Client: A proline in a target loop stands out at this site, with three aromatic side chains of my nanobody around it. The target is a translation elongation factor EFG/EF2 domain-containing protein from the Telluria group.

Target sequence: MLFYLYMTGTRGVNVPGRCVGEGRFVRQMGPPGRYGVIDLVLEPGEESYGPCVLSWEVSESQIPLIFLDGVISAIKHVMTEDEFAGDHLSNTVIRVVGGAYHQTDSKLSCYAMATALALRAALTNAGLYGPALAAQAGDAPV

Starting nanobody: DVQLQESGGGLVQAGGSLRLSCAASGSIDSFLLMGWWRQAPGKEREFVARITSGGKTLLADSVKGRFTISIDSAENTLALQMNRLKPEDTAVYYCFAQKDGNYWGQGTQVTVSS

The two are predicted to dock like this:
């Protein structure tokens, strides 16, 4: 199932090649528990100015679709961080390829946290995310 | 449309240095970012270093402190200075540029002998 992520800005970046990221947000040492696990693969799209597309490739037994808005929210949030090389992803497929949930401990915010971790890791491995340098003209404010 | 050509690869002993260059067919200032990726036999291509049009650099953790990425505007080239080379750095090194799409060079072999 595909979800097109419409983003604004003038500095769209493309992933250069396949990169992977894992997100594990697990806090079950006392109530309330928190549990979110997601695996991402990022790949280049087939068009130079193509959109950023989320490909939902997991079953309900891996990650219920009710957590989708947490995943989308986290992707948009990571694009606003100073460590990101542009202001949005373009021509990129973000594939949700794995994960797990807990019937009582998994919430929307858990997948927002897990997705942010996974996406930052994948983008780091693609050279698109890293420690912030001194602010430059056209970069997002700190 | 965009053509990239790497040079400067070769055979070097561990602890040695090499400088890779990447010549571009268009003005290097027109790219959103440029960088270097590498691929060892039997492995996936991995990120090494990149520089944005604003001069913001990033290096992979495995090469920090040993490699330096730079642009030579006079020569219209991207460079990778590789110091204290290790056998693990042995790979084909690819120049990469992003403008209206992703562009790759053909690669240059770097071999580090122990």
């Amino acid at each position: 199932m595909l979800f097109y992520l419409y983003m604004t800005g003038t500095r769209g970046v493309n992933v250069p090649g396949r990169c992977v990221g894992e997100g594990r947000f697990v806090r079950q040492m006392g109530p309330p528990g928190r549990y979110g696990v997601i695996d991402l693969v990022l790949e280049p799209g087939e068009e130079s100015y193509g959109p950023c597309v989320l490909s939902w490739e997991v079953s309900e037994s891996q990650i219920p679709l009710i957590f989708l808005d947490g995943v989308i929210s986290a992707i948009k949030h990571v694009m606003t961080e100073d460590e990101f090389a542009g202001d949005h992803l373009s021509n990129t497929v973000i594939r949700v390829v794995g994960g797990a949930y807990h019937q009582t401990d998994s919430k929307l915010s858990c997948y927002a946290m897990a997705t942010a971790l996974a996406l930052r890791a994948a983008l780091t491995n693609a050279g698109l995310y890293g420690p912030a340098l001194a602010a430059q003209a056209g970069d997002a404010p700190v | 449309d965009v053509q990239l050509q790497e040079s400067g690869g070769g055979l070097v002993q561990a602890g040695g240095s090499l400088r890779l260059s990447c010549a571009a067919s268009g003005s290097i200032d027109s790219f959103l970012l440029m960088g270097w990726w590498r691929q060892a036999p039997g492995k996936e291509r991995e990120f090494v270093a990149r520089i944005t049009s604003g001069g913001k650099t990033l290096l992979a953790d495995s090469v920090k402190g040993r490699f330096t990425i730079s642009i030579d505007s006079a020569e219209n080239t991207l460079a990778l200075q590789m110091n204290r080379l290790k056998p693990e750095d042995t790979a084909v090194y690819y120049c990469f540029a992003q403008k209206d799409g992703n562009y790759w060079g053909q690669g240059t072999q770097v071999t580090v002998s122990s």

Consultant: All structures and binding outcomes here are predictions from modelled complexes, not measurements. Numbering is sequential along each chain, without an antibody scheme.

That proline is target Pro16, met by binder Trp37, Phe96 and Trp104. Nearby, binder Glu44 forms a salt bridge with target Arg18, while binder Phe47 rests against target Ala126 and Gly127.

Client: The first candidate changes binder Asn102 to Phe in CDR3. The asparagine hydrogen-bonds to the backbone of target Val15. Is that mutation beneficial, detrimental or neutral?

Consultant: Detrimental, by prediction, so the starting design remains the current lead. No reliable binding arrangement emerges, perhaps because a phenyl ring cannot replace the amide's hydrogen bond.

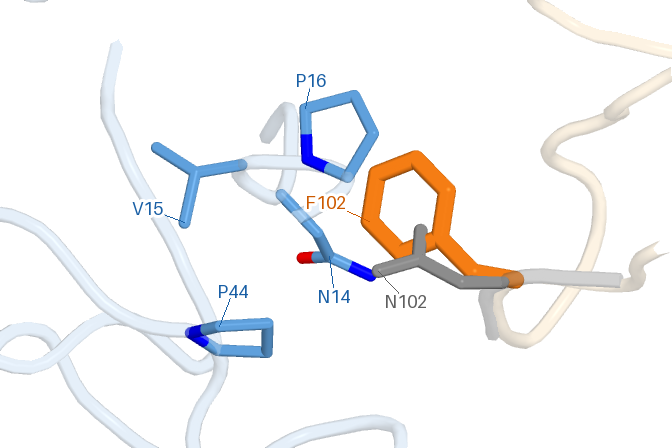
Asn102 to Phe, overlaid on the earlier pose near target Val15 and Pro16, with the old side chain gray, the new one orange and target residues blue. The close-ups each come from a single predicted structure, whose polar contacts are dashed; the description keeps to bonds found in a majority of the models.

Client: In CDR3, binder Asp100 lies against target Tyr49. How does Asp100 to Gly compare with the current lead in affinity?

Consultant: It is predicted to outperform it by far, and becomes the current lead. The binder shifts, and the Gly100 backbone hydrogen-bonds to target Asn14 and the backbone of target Tyr49. Glycine's small size and flexibility probably let the main chain approach closely.

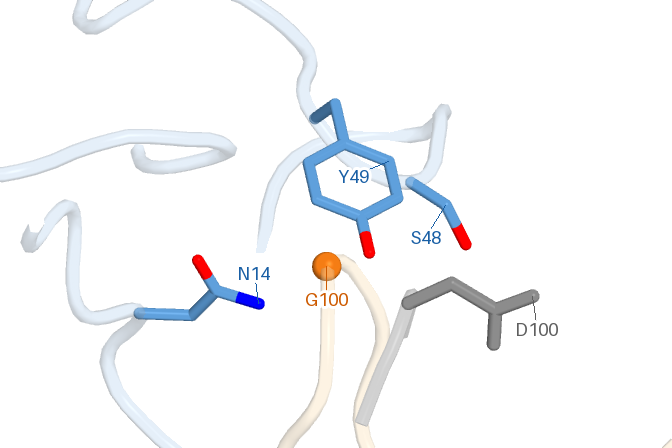
Asp100 to Gly beside target Asn14, Ser48 and Tyr49.

Client: Next come Gly55 to Ser and Thr57 to Ser in CDR2, with Asn102 to Asp. Gly55 grazes target residues 133 to 135, Thr57 shares a backbone hydrogen bond with target Leu133, and Asn102 bonds to target Val15. Is this an improvement?

Consultant: No, a large predicted step backward. Neither serine makes much contact, Asp102 bonds to target Asn14 instead, and the shifted binder loses Gly100's bond to target Tyr49. Disrupted backbone bonding may be responsible, though no single mutation can be blamed.

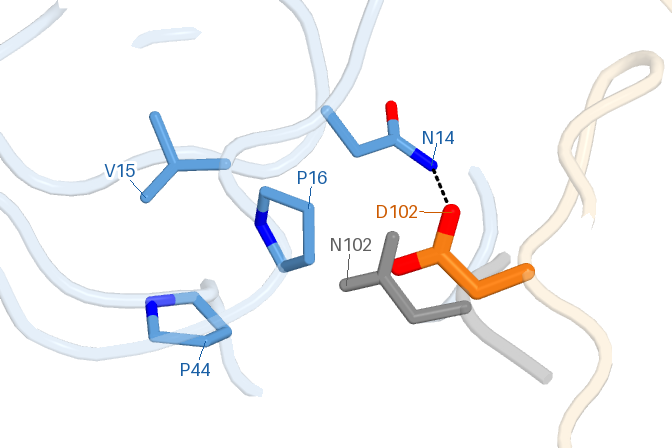
Asn102 to Asp beside target Asn14, Val15 and Pro16.

Client: Predict the consequence of Lys56 to Phe in CDR2, with Phe96 to Thr and Gln98 to His in CDR3. Lys56 brushes target Ala132 and Leu133, Phe96 covers target Pro16, and Gln98 hydrogen-bonds to the backbone of target Asn14.

Consultant: Probably much weaker engagement, with no dependable model of the complex. Removing a ring from the proline while replacing the amide may undo two anchors together.

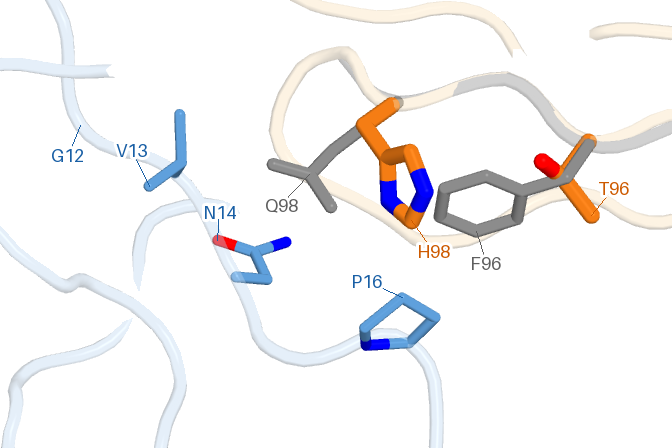
Gln98 to His and Phe96 to Thr, overlaid on the earlier pose near target Asn14 and Pro16.

Client: Will Gln98 to Phe with Asn102 to Leu let the binder engage more strongly? The original amides bond to the target backbone at Asn14 and Val15.

Consultant: No, far less strongly, as modelled. The binder finds no convincing placement. Hydrophobic replacements would likely leave those polar backbone groups without partners.

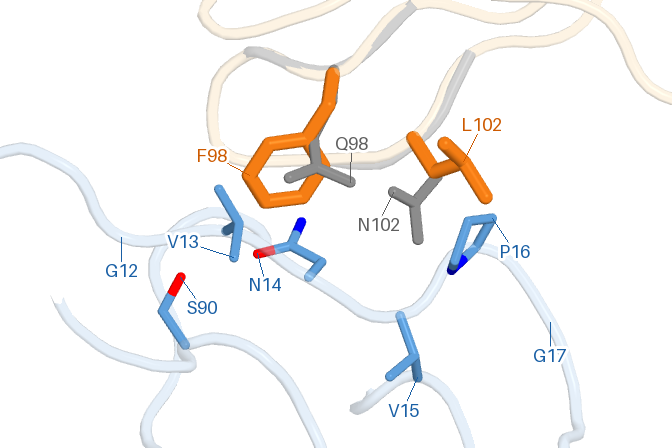
Gln98 to Phe and Asn102 to Leu, overlaid on the earlier pose near target Asn14 and Val15.

Client: Is binding lost with Leu32 to Met in CDR1 plus Gln98 to Val? Leu32 leans on target Arg11 and Val13, and Gln98 holds target Asn14.

Consultant: Yes, predicted binding declines sharply. The binder docks differently, with Met32 against target Ala85 and Leu133 and its backbone bonded to target Gln136. Val98 makes only glancing contacts, so losing the glutamine's hydrogen bond may release the original arrangement.

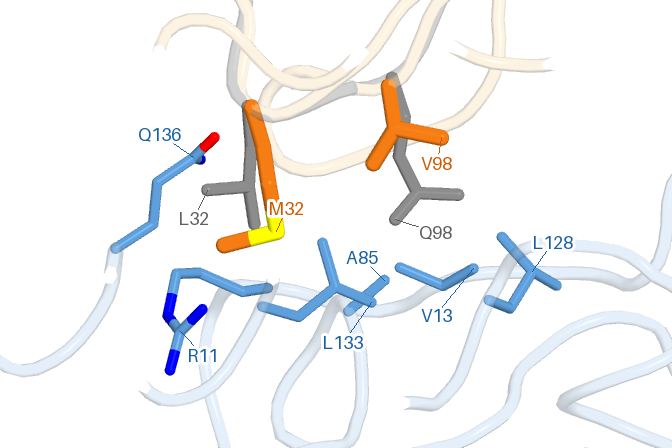
Leu32 to Met and Gln98 to Val near target Val13, Ala85 and Leu133, with the old binder overlaid on the new pose.

Client: Choose a label for Leu33 to Val in CDR1 with Leu58 to Phe in CDR2. Leu33 just reaches target Leu128, and Leu58 sits against target Gly127 and Gly130.

Consultant: Strongly detrimental in the prediction, with no trustworthy pose. Those glycines expose the target's main chain, where a rigid ring may fit less well than leucine, but the two mutations' effects cannot be separated.

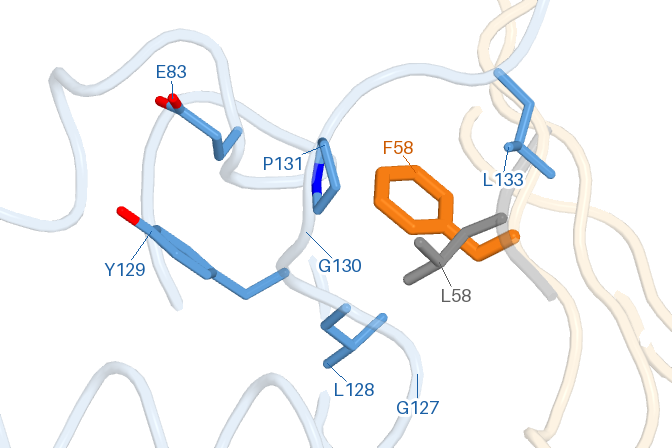
Leu58 to Phe near target Gly127 and Gly130.

Client: Another candidate combines Leu33 to Thr, Leu58 to Phe and Gly100 to Pro. The leucines have the same contacts, and Gly100 bonds to target Asn14 and Tyr49. How does it compare?

Consultant: Its expected affinity falls far short of the current lead's, and its placement is uncertain. Phe58 recurs, and proline both stiffens the backbone and removes its hydrogen-bond donor, so either could contribute.

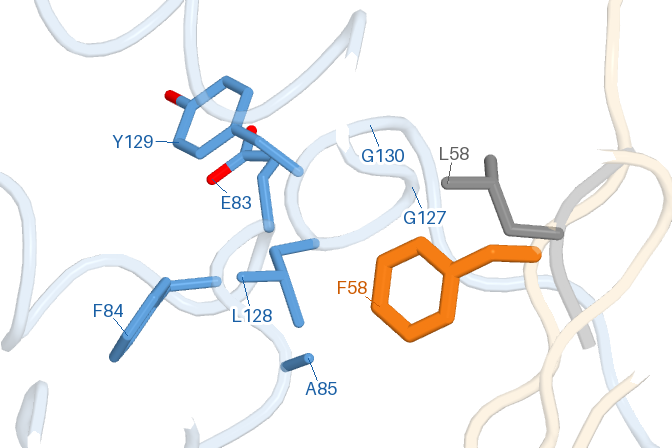
Leu58 to Phe near target Gly127, Tyr129 and Gly130.

Client: Is Arg50 to Trp in CDR2 with Phe96 to Trp an improvement? Arg50 hydrogen-bonds to the backbone of target Gly127, and Phe96 contacts target Pro16.

Consultant: No, it is computed as a major step backward, without a credible complex. Arginine's reach to the backbone is probably lost, and two bulky indoles may crowd the interface.

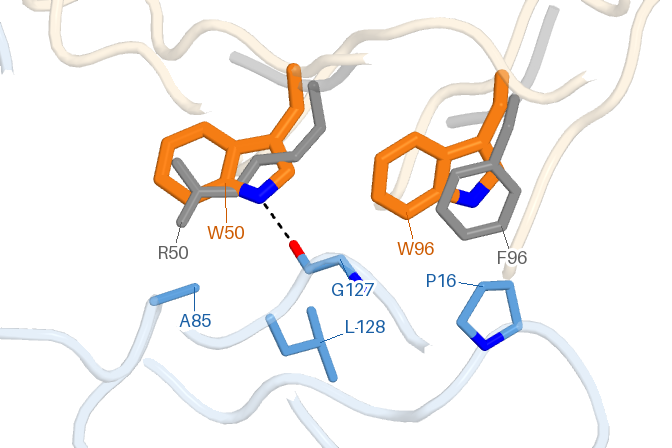
Arg50 to Trp and Phe96 to Trp near target Pro16 and Gly127.

Client: What follows from Thr57 to Ile with Gly101 to Ser in CDR3? Thr57 has its backbone bond to target Leu133, while Gly101 skims target Asn14, Ser48 and Asn91.

Consultant: Probably stronger engagement, and both mutations enter the current lead. Ile57 rests on target Gln136, Ser101 hydrogen-bonds to target Ser48, and Gly100 gains a backbone bond to target Asn91, although binder Trp37 leaves target Ala126. The richer polar network plausibly helps, but neither mutation is tested alone.

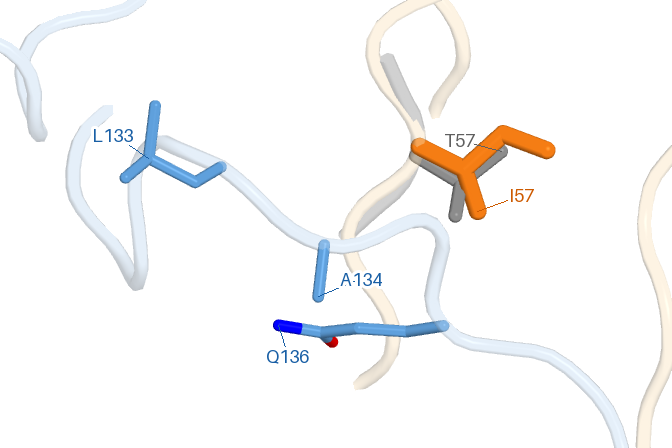
Thr57 to Ile beside target Leu133, Ala134 and Gln136.

Client: Will Leu58 to Arg, Lys99 to Tyr and Gly100 to Tyr strengthen engagement? Leu58 covers target Gly127 and Gly130, Lys99 in CDR3 grazes target Ser48 and Tyr49, and Gly100 bonds to target Asn14, Tyr49 and Asn91.

Consultant: No, engagement is predicted to be far weaker, with no well-defined pose. Tyrosine may obstruct the close approach at position 100, and arginine may suit the glycine patch poorly.

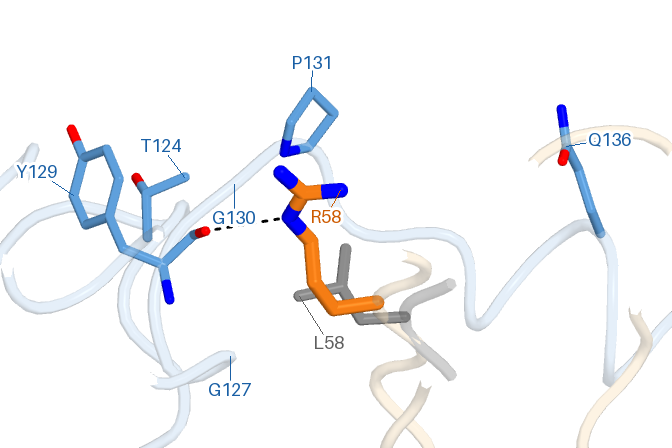
Leu58 to Arg near target Gly127 and Gly130.

Client: Is binding lost with Ile57 to Arg and Gly100 to Thr? Ile57 contacts target Gln136, and Gly100 makes those three backbone bonds.

Consultant: Yes, modelled binding declines. Arg57 only brushes target Leu133. Thr100 keeps the bond to target Asn14 and touches target Tyr49, but loses the other two bonds. That may outweigh the shifted pose's gains, including binder Glu44's salt bridge to target Arg18.

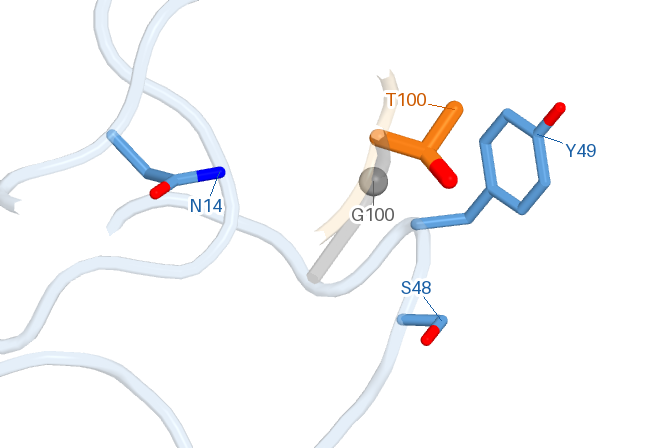
Gly100 to Thr beside target Asn14, Ser48 and Tyr49.

Client: Which label fits Lys99 to Arg alone? The lysine lightly touches target Ser48 and Tyr49.

Consultant: Neutral, by prediction, so lysine stays. Arginine makes the same faint contacts, suggesting that either long, positive side chain serves here.

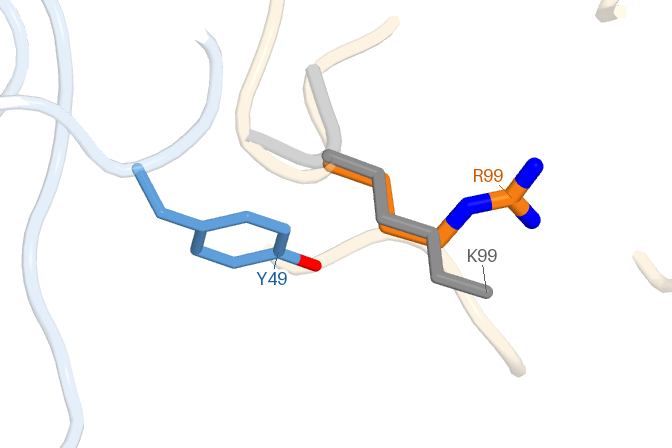
Lys99 to Arg beside target Tyr49.

Client: How does Leu33 to Met compare? The leucine scarcely reaches target Ala85 and Leu128.

Consultant: Its predicted affinity closely matches the current lead's, and it is not adopted. Met33 nestles against target Val13 and Leu128. As the pose shifts, binder Trp37 gains target Gly17 and Ala126 and the Glu44 salt bridge forms, while binder Leu32 loses target Arg11. These contacts do not explain the lack of benefit.

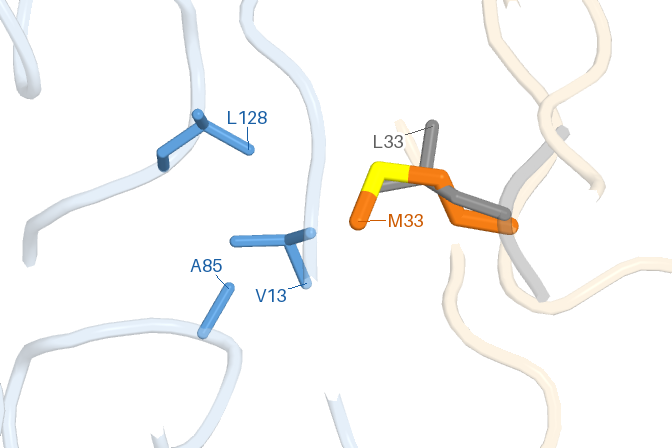
Leu33 to Met beside target Val13, Ala85 and Leu128.

Client: Are Asp29 to Ser, Leu32 to Lys and Leu33 to Met, all in CDR1, an improvement together? Asp29 has no lasting contact, Leu32 lies on target Arg11, Gly12 and Val13, and Leu33 skims target Ala85 and Leu128.

Consultant: Yes, a predicted improvement, and all three join the current lead. Ser29 has no steady partner and Lys32 grazes target Gly12, while Met33, Trp37 and Glu44 make the gains just described. Since Met33 alone is neutral, the benefit presumably needs one or both other mutations, though their contacts do not show why.

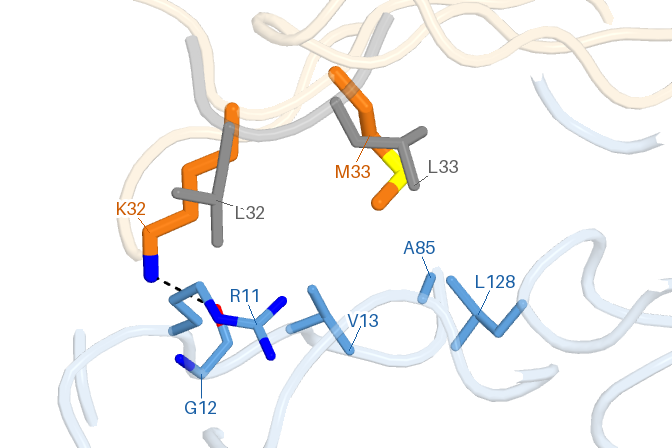
Leu32 to Lys and Leu33 to Met near target Gly12, Val13 and Leu128.

Client: Predict the consequence of Gln98 to Ile. The glutamine lies against target Val13 and Asn14, hydrogen-bonding to the latter's backbone.

Consultant: Probably much weaker engagement. The binder adopts another pose, with Ile98 on target Val13 and Ala85. This lone mutation suggests that hydrophobic contact cannot replace the amide's bond, consistent with the candidates carrying His, Phe or Val here.

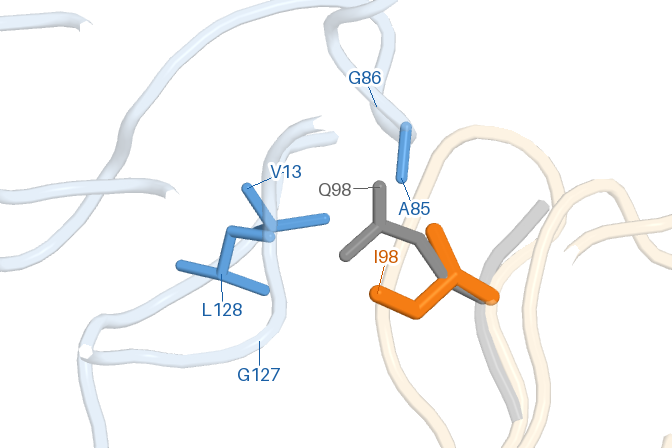
Gln98 to Ile near target Val13 and Ala85, with the old binder overlaid on the new pose.

Client: Which design is best overall?

Consultant: The one carrying Asp29 to Ser, Leu32 to Lys, Leu33 to Met, Thr57 to Ile, Asp100 to Gly and Gly101 to Ser. It is predicted to bind far better than the start, with a confidently modelled interface.

Final sequence: DVQLQESGGGLVQAGGSLRLSCAASGSISSFKMMGWWRQAPGKEREFVARITSGGKILLADSVKGRFTISIDSAENTLALQMNRLKPEDTAVYYCFAQKGSNYWGQGTQVTVSS

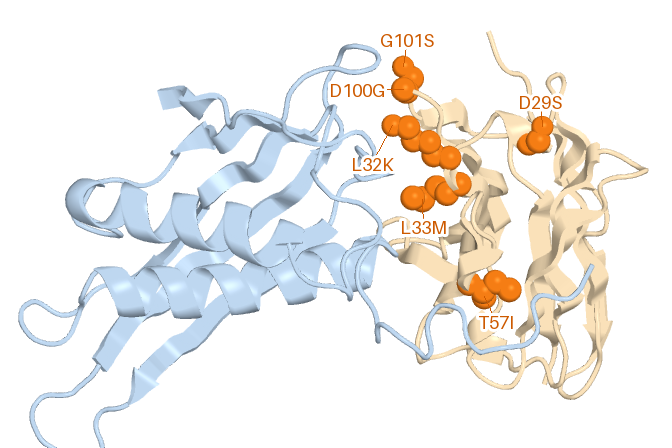
The final complex, with the target pale blue, the binder pale orange and side chains that differ from the start as orange spheres.

Client: What does this target want from a binder?

Consultant: The predictions favor hydrogen bonds to its exposed loop backbone: binder Gln98 to target Asn14, binder Asn102 to target Val15, and binder Arg50 to target Gly127. They favor glycine at binder position 100, for backbone pairing with target Tyr49, and support a small hydroxyl at 101 facing target Ser48, though that evidence is shared with Ile57.

Around those bonds, the favored binder keeps aromatic Trp37, Phe96 and Trp104 on target Pro16, hydrophobic Phe47 and Leu58 around target Gly127, and acidic Glu44 opposite target Arg18. Binder Met33 comes with a gain only alongside the other CDR1 mutations.

The clearest thing to avoid is a hydrophobic replacement at binder position 98 or 102. Candidates with several mutations also argue against anything larger than glycine at 100, Phe or Arg at 58, and replacing Arg50 or Phe96.